A loop phenylalanine stood out in the site on this ricin B lectin domain-containing protein, offering an aromatic surface among charged and polar neighbours. A 68-residue minibinder lay across the site, using mainly its first helix.

Target sequence: MSFAPAQYYIYGSGPFANRTVSRSTIEDRSLFPKQIWLLSPGTQISFPWTVIKSDTGYVFQSRGASIGEDEEAVVAIINERWNTYIDWTVEPVQNDEDIYRIRTQDGKYWTIEEERGRAGNRIVLRNSGEGVQDFRIVRINTDLTEEEYEYAYHRTNHREHRGSGKGLDADPQSRFGYGKRQKTFCS

Starting binder: GLEDVLDEFFDKMRKWMYKLQDWRHDNEKMPKDPEALEKAIEELKELIAELIQIIIDFINGLIEYFSQ

A model of the two together, with the target as the first chain:
């Protein structure tokens, strides 16, 4: 995997190659989670994604909100009350074209839902092969600022407390977020 | 308990908000076809009815809790 921490635009593939994946520009102002969409072809505004590496995968963020799952949909988590964010696994499909699949640890993939009428399509989670699951993820030619990286890292670095809190370890790899996971790609 | 009443309300509201987001996206550009417009309006009426029921259920839950 050569997926560096940076900002990216995400596009569909195949019949959806000219459409972006983004939060909607017509969101309500509540603190409830926001669905992620494949925007309609005529939409001129899309929001970039901030992606950083975590202990067990990648964290995706849009306008400061971490990305998770709810009701089998990919959502932006606005309020920690509904914290369902996920460390995503990113699998290359064709390195030359920057085509990837994005999934949960247990194998549910970002999938473009069938059209629902006149607007864009939701991004949902389905088993492998159950729809269009290939996305072109294109790096924006600007590095994350130290501030952006620190903010994104802070939003994902939840501490799993176990007893009196001596889960802090000299070896960062053994502290792997919850103190019970081992990396498989530590090199 | 009261936490259960609040949790149920917020859970129902969260799911309802997803339906509202779906409706807004499906109808971002209001249909010009009269049949399509009528369908969009009927869908909205169903959403409003569901919202009203969520509020009623919440109020009844509060009444039940505070009647203990």
């Amino acid at each position: 995997m050569s997926f560096a921490p940076a900002q990216y635009y995400i596009y569909g593939s195949g019949p959806f190659a000219n459409r972006t994946v983004s939060r909607s520009t017509i969101e309500d102002r509540s603190l409830f989670p926001k669905q992620i969409w494949l925007l309609s072809p005529g939409t001129q505004i899309s929001f970039p994604w901030t992606v950083i590496k975590s202990d067990t995968g990648y964290v995706f963020q849009s306008r400061g909100a971490s990305i998770g799952e709810d009701e089998e949909a990919v959502v932006a988590i606005i309020n920690e009350r509904w914290n369902t964010y996920i460390d995503w696994t990113v699998e290359p499909v064709q390195n030359d074209e920057d085509i990837y699949r994005i999934r949960t640890q247990d194998g549910k993939y970002w999938t473009i839902e069938e059209e629902r009428g006149r607007a864009g399509n939701r991004i949902v989670l389905r088993n492998s092969g159950e729809g269009v699951q290939d996305f072109r993820i294109v790096r924006i030619n600007t590095d994350l600022t130290e501030e952006e990286y620190e903010y994104a890292y802070h939003r994902t670095n939840h501490r799993e407390h176990r007893g009196s809190g001596k889960g802090l370890d000299a070896d960062p790899q053994s502290r792997f977020g919850y103190g019970k996971r081992q990396k498989t790609f530590c090199s | 308990g009261l936490e259960d009443v609040l949790d149920e309300f917020f859970d129902k509201m969260r799911k309802w908000m997803y339906k509202l987001q779906d409706w807004r996206h499906d109808n971002e550009k209001m249909p010009k076809d009269p049949e399509a417009l009528e369908k969009a309006i009927e869908e909205l009426k169903e959403l409003i009815a569901e919202l009203i029921q969520i509020i009623i259920d919440f109020i009844n839950g509060l009444i039940e809790y505070f009647s203990q």

All structures and binding outcomes here were predicted, with no experimental measurement behind them. Each mutant was made from, and compared with, the best design so far, called the parent sequence.

## Mutant E28L

Binder Glu28, in the loop after the first helix, rested against target Ile26. With E28L, predicted binding came out far weaker than for the parent sequence. No reliable binding arrangement emerged, suggesting that a hydrophobic group beside the isoleucine could not replace glutamate.

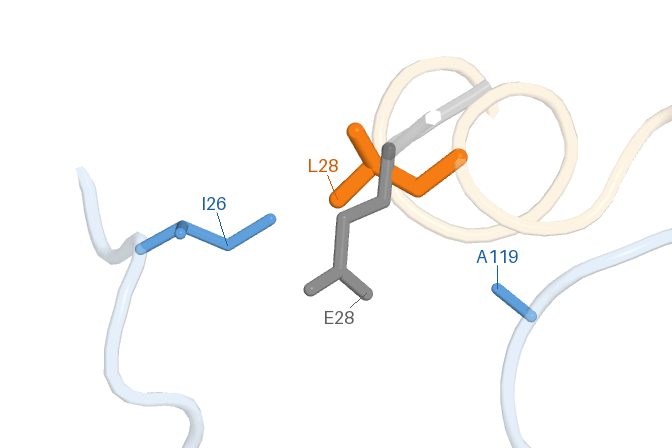
E28L overlaid on the parent pose, with the old side chain gray, the new one orange, and target Ile26 and Ala119 blue. The close-ups each come from a single predicted structure, whose polar contacts are dashed; the discussion ignores those that don't recur across predictions.

## Mutant M17D/D22E/D26N

On the binder helix, Met17 touched target Asp28 and Phe32. Binder Asp22 and Asp26 both formed salt bridges with target Arg116; the former also hydrogen-bonded to target Gln35, and the latter's backbone to target Arg118. After M17D, D22E and D26N, predicted binding improved, and all three were kept.

Asp17 retained Phe32 but lay near the like charge of Asp28. Glu22 kept the salt bridge and reached target Trp37, while Asn26 touched target Gly117. Binder Glu28 also gained a hydrogen bond to target Thr25. No single mutation could be credited.

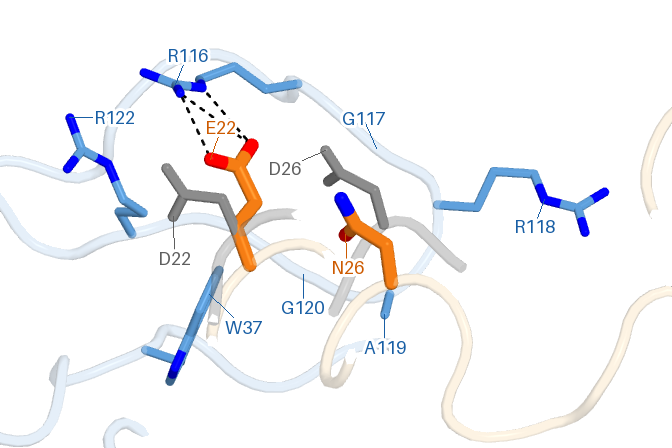
D26N and D22E with target Trp37, Arg116, Gly117 and Arg118.

## Mutant R14A

The binder's helical Arg14 lay against target Phe32, Pro33 and Trp82 and paired with target Asp70 and Glu71. With R14A, the binder was expected to bind far less avidly. It could not be placed with confidence, probably because alanine offered neither the reach nor the charge.

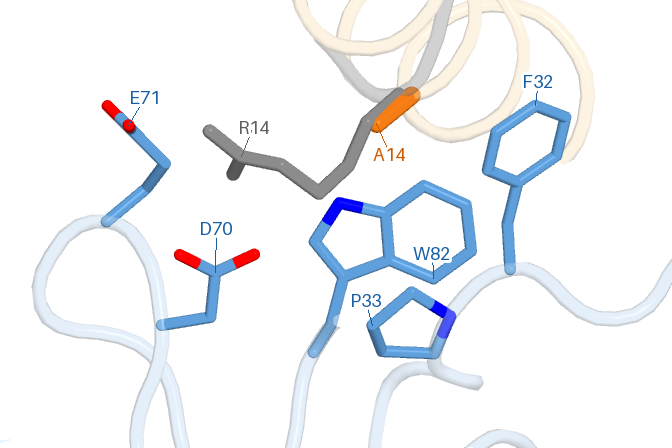
R14A on the parent pose, with target Phe32, Pro33, Asp70, Glu71 and Trp82.

## Mutant H25D

Binder His25, late in the helix, hydrogen-bonded to target Ser24 and nestled against target Trp37 and Ala119. H25D greatly destabilized the modelled complex. Its geometry was left uncertain; a short carboxylate was presumably a poor substitute for a ring that could both pack and hydrogen-bond.

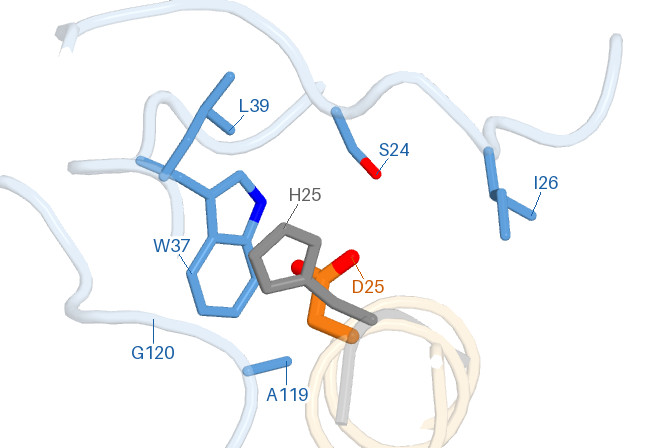
H25D on the parent pose, with target Ser24, Trp37 and Ala119.

## Mutant F10L/Y18E/E28K

Binder Phe10 touched target Arg81 and Trp82, binder Tyr18 met target Pro33, Asp70 and Val75, and binder Glu28 engaged target Thr25 and Ile26. Once F10L, Y18E and E28K were made, binding was predicted to be much poorer. No dependable interface remained, and the loss of two rings could not be separated from the charge reversal.

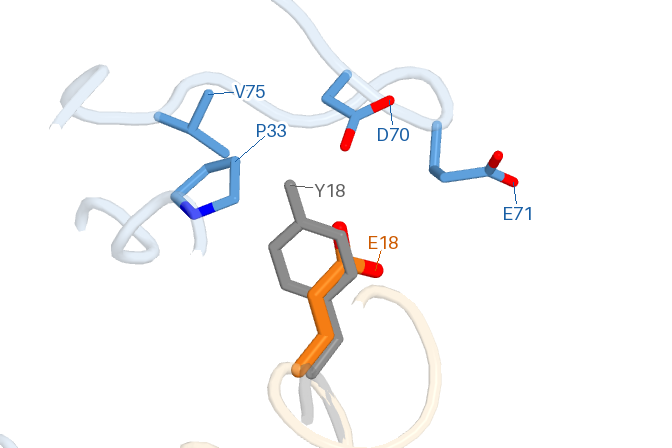
Y18E on the parent pose, with target Pro33, Asp70, Glu71 and Val75.

## Mutant R14Q

Binder Arg14 linked the target's aromatic residues Phe32 and Trp82 with its acidic pair, Asp70 and Glu71. With R14Q, computed binding came out far weaker than for the parent sequence. The mutant had no clear placement, implying that a shorter, neutral amide could not stand in for arginine.

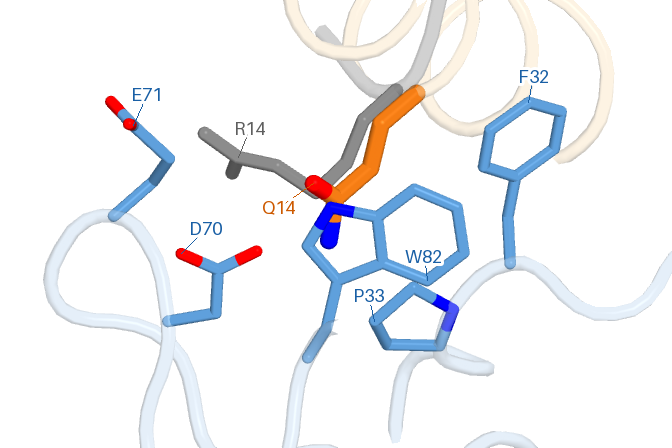
R14Q on the parent pose, with target Phe32, Asp70, Glu71 and Trp82.

## Mutant Y18D

In mid-helix, binder Tyr18 covered target Pro33 and Val75 and hydrogen-bonded to target Asp70. After Y18D, predicted binding deteriorated sharply. No trustworthy contacts emerged, but aspartate probably sacrificed the ring's packing while bringing negative charge toward Asp70.

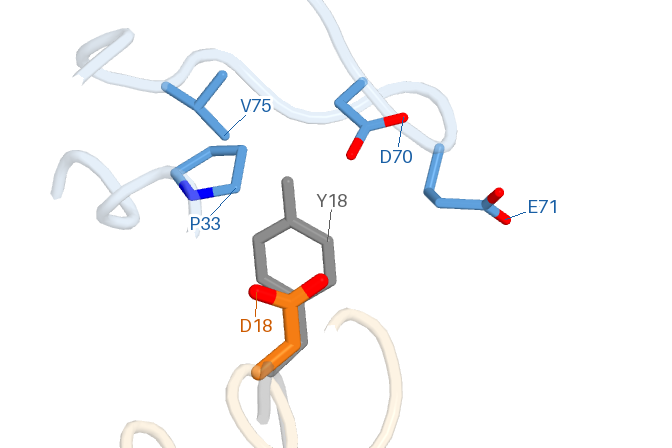
Y18D on the parent pose, with target Pro33, Asp70 and Val75.

## Mutant R24M

The binder's helical Arg24 only grazed target Ile26, Glu27 and Asp28. With R24M, the binder was expected to bind more avidly, and this became the parent sequence.

Methionine settled against all three residues, suggesting that flexible nonpolar packing served this loop better than a loosely held positive charge. Binder Asp17 also gained a hydrogen bond to target Ser30 and a salt bridge to target Lys34, and binder Leu20 reached target Asp28.

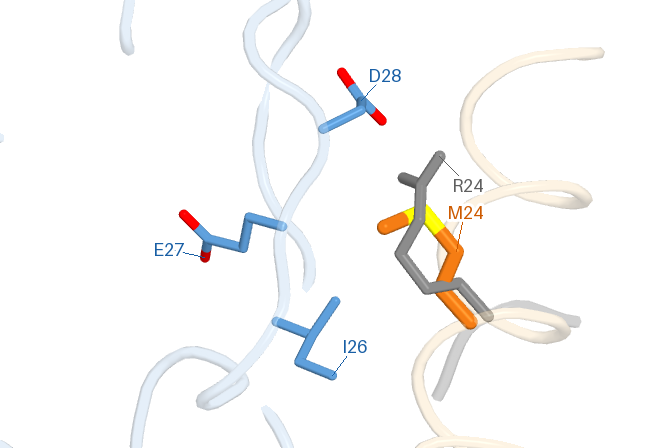
R24M with target Ile26, Glu27 and Asp28.

## Mutant F10L/E22D/E28Q

Binder Phe10 touched target Trp82, binder Glu22 engaged target Trp37 and Arg116, and binder Glu28 held target Thr25 and Ile26. Together, F10L, E22D and E28Q strongly destabilized the predicted complex. No convincing arrangement was found. Each mutation was chemically modest, and the lost ring, shortened acid or neutralized charge could have contributed.

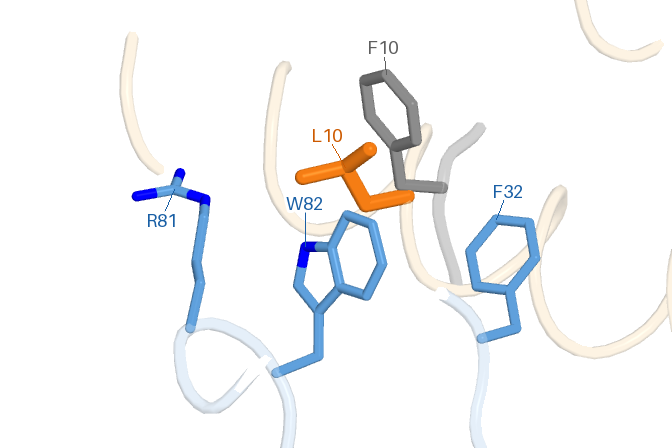
F10L with target Phe32, Arg81 and Trp82.

## Mutant E28L in a new background

Binder Glu28 now hydrogen-bonded to target Thr25 besides touching Ile26. When E28L was made here, binding was predicted to be much poorer. Placement was again uncertain. Leucine could not form that bond, but its earlier failure, before the bond appeared, suggested a broader need for a polar or acidic residue.

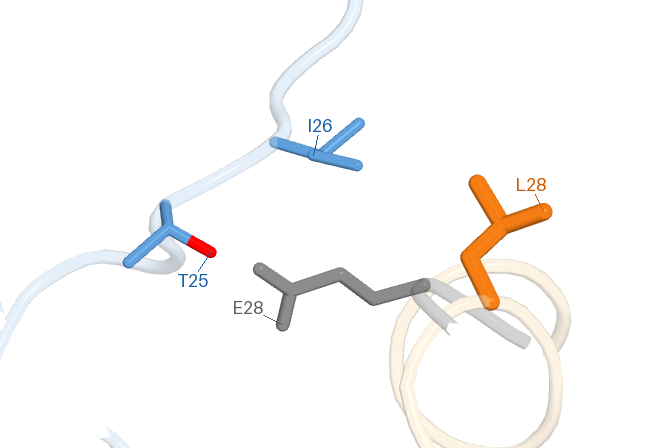
E28L on the parent pose, with target Thr25 and Ile26.

## Mutant K29L

Lys29, in the binder loop, made no lasting contact with the target. With K29L, predicted binding came out about equal to that of the parent sequence, which was retained. Leucine found no steady partner either, the likely reason for the indifference, although binder Phe10 regained contact with target Arg81.

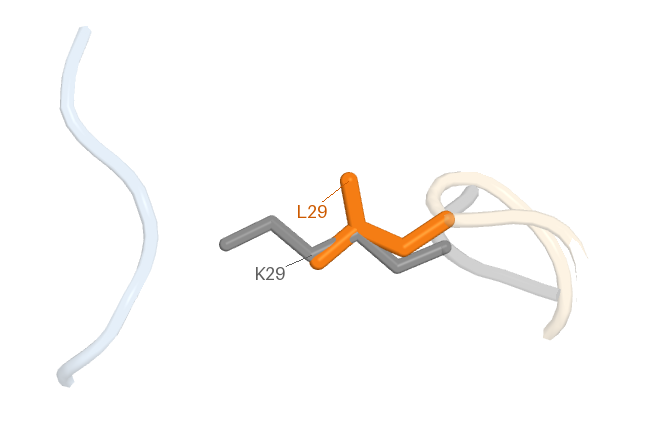
K29L, with no target residue near enough to be drawn.

## Mutant N26S

Near the helix end, binder Asn26 merely brushed target Arg118, Ala119 and Gly120. After N26S, modelled binding improved, and the mutation was carried forward.

Serine fitted against Arg118 and Ala119, and both it and binder His25 hydrogen-bonded to the Ala119 backbone. The smaller side chain probably allowed a closer approach to this target loop.

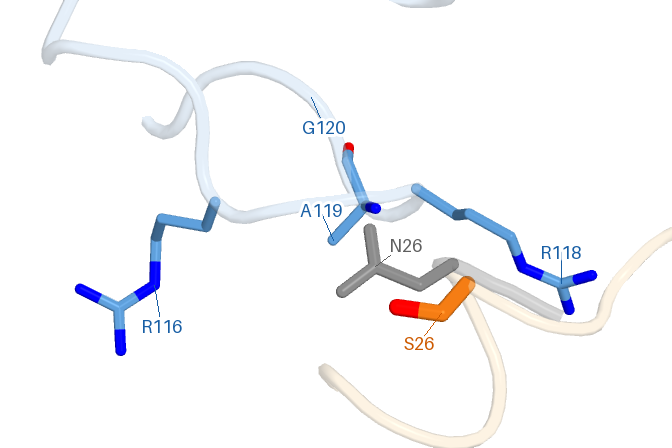
N26S with target Arg116, Arg118, Ala119 and Gly120.

## Mutant D17Q

Binder Asp17 engaged target Ser30, Phe32 and Lys34 but sat near the negative charge of target Asp28. With D17Q, the binder was expected to bind less avidly, so aspartate stayed.

Glutamine kept Phe32 and hydrogen-bonded to Asp28, but lost Ser30 and Lys34. Binder Leu20 also left Asp28, and binder Asp11 approached the like-charged target Glu71. Aspartate's salt bridge and hydrogen bond apparently outweighed its repulsion.

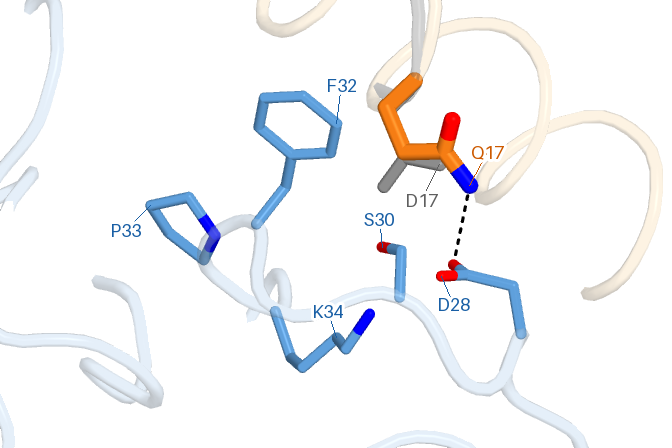
D17Q with target Asp28, Ser30, Phe32 and Lys34.

## Mutant E22Q

Binder Glu22 lay against target Trp37 and Ala119 and formed an ion pair with target Arg116. E22Q severely destabilized the computed complex, leaving no well-defined binding mode. Because glutamine nearly preserved the shape, the missing charge was the likely cause.

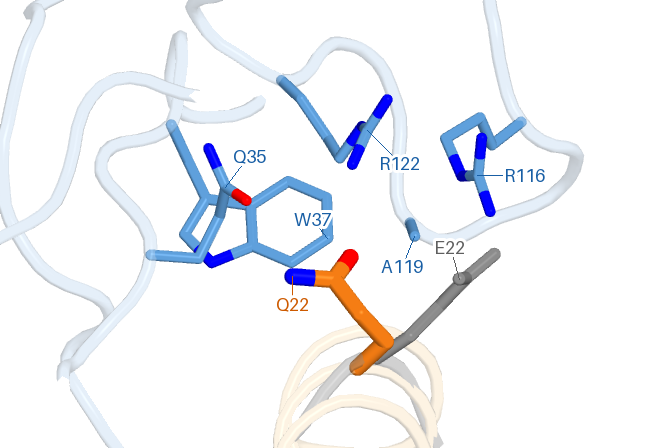
E22Q on the parent pose, with target Trp37, Arg116 and Ala119.

## Mutant R14H

Binder Arg14 still paired with target Asp70 and Glu71 while touching target Phe32, Pro33 and Trp82. Once R14H was made, binding was predicted to be far poorer. No reliable complex emerged; histidine, shorter and mostly neutral, probably could not sustain the salt bridges.

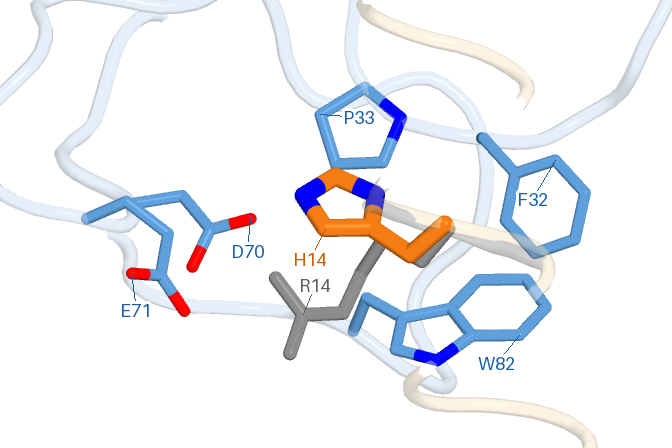
R14H on the parent pose, with target Phe32, Asp70, Glu71 and Trp82.

## Mutant F10Y

Binder Phe10, early in the helix, leaned on target Trp82. With F10Y, predicted binding came out about level with the parent sequence, and phenylalanine was kept. Tyrosine touched both Trp82 and target Phe32; the contacts did not explain why the addition brought no gain.

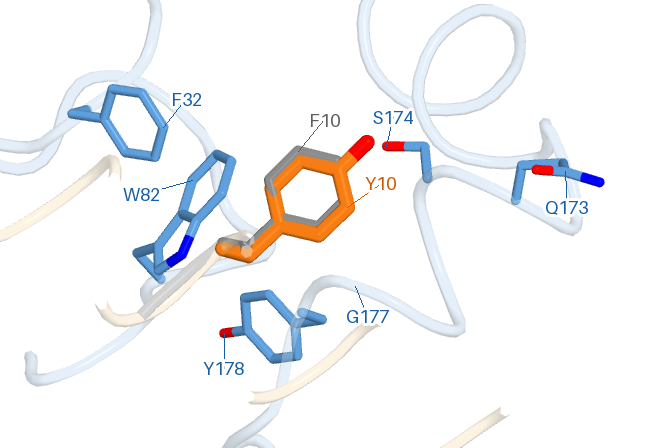
F10Y, with the parent binder laid onto the mutant pose, beside target Phe32 and Trp82.

## What the predictions favored

The best design combined M17D, D22E, R24M and serine in place of the original Asp26. It was predicted to bind far better than the starting binder, with a confidently modelled interface.

Final binder: GLEDVLDEFFDKMRKWDYKLQEWMHSNEKMPKDPEALEKAIEELKELIAELIQIIIDFINGLIEYFSQ

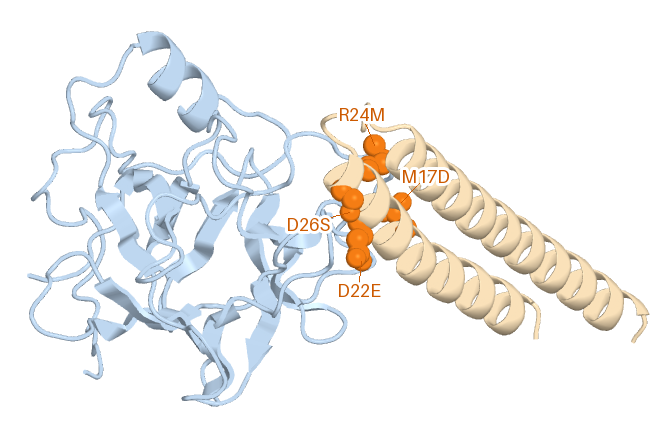
The final complex, with the target pale blue, the binder pale orange, and side chains differing from the start as orange spheres.

The predictions favored a helix whose side chains combined packing with polar bonds. On the binder, that meant a long cation at 14 for target Asp70 and Glu71, tyrosine at 18 over target Pro33 and Val75, an acid at 22 for target Arg116, histidine at 25 by target Ser24 and Trp37, and a loop glutamate at 28 by target Thr25 and Ile26.

Around these anchors, the models preferred aspartate at binder position 17, flexible nonpolar methionine at 24 and a small hydroxyl at 26. Phenylalanine or tyrosine served at 10, and position 29 tolerated leucine. They disfavored removing the charge at 14, 17, 22 or 28, and replacing the rings at 18 or 25 with acids.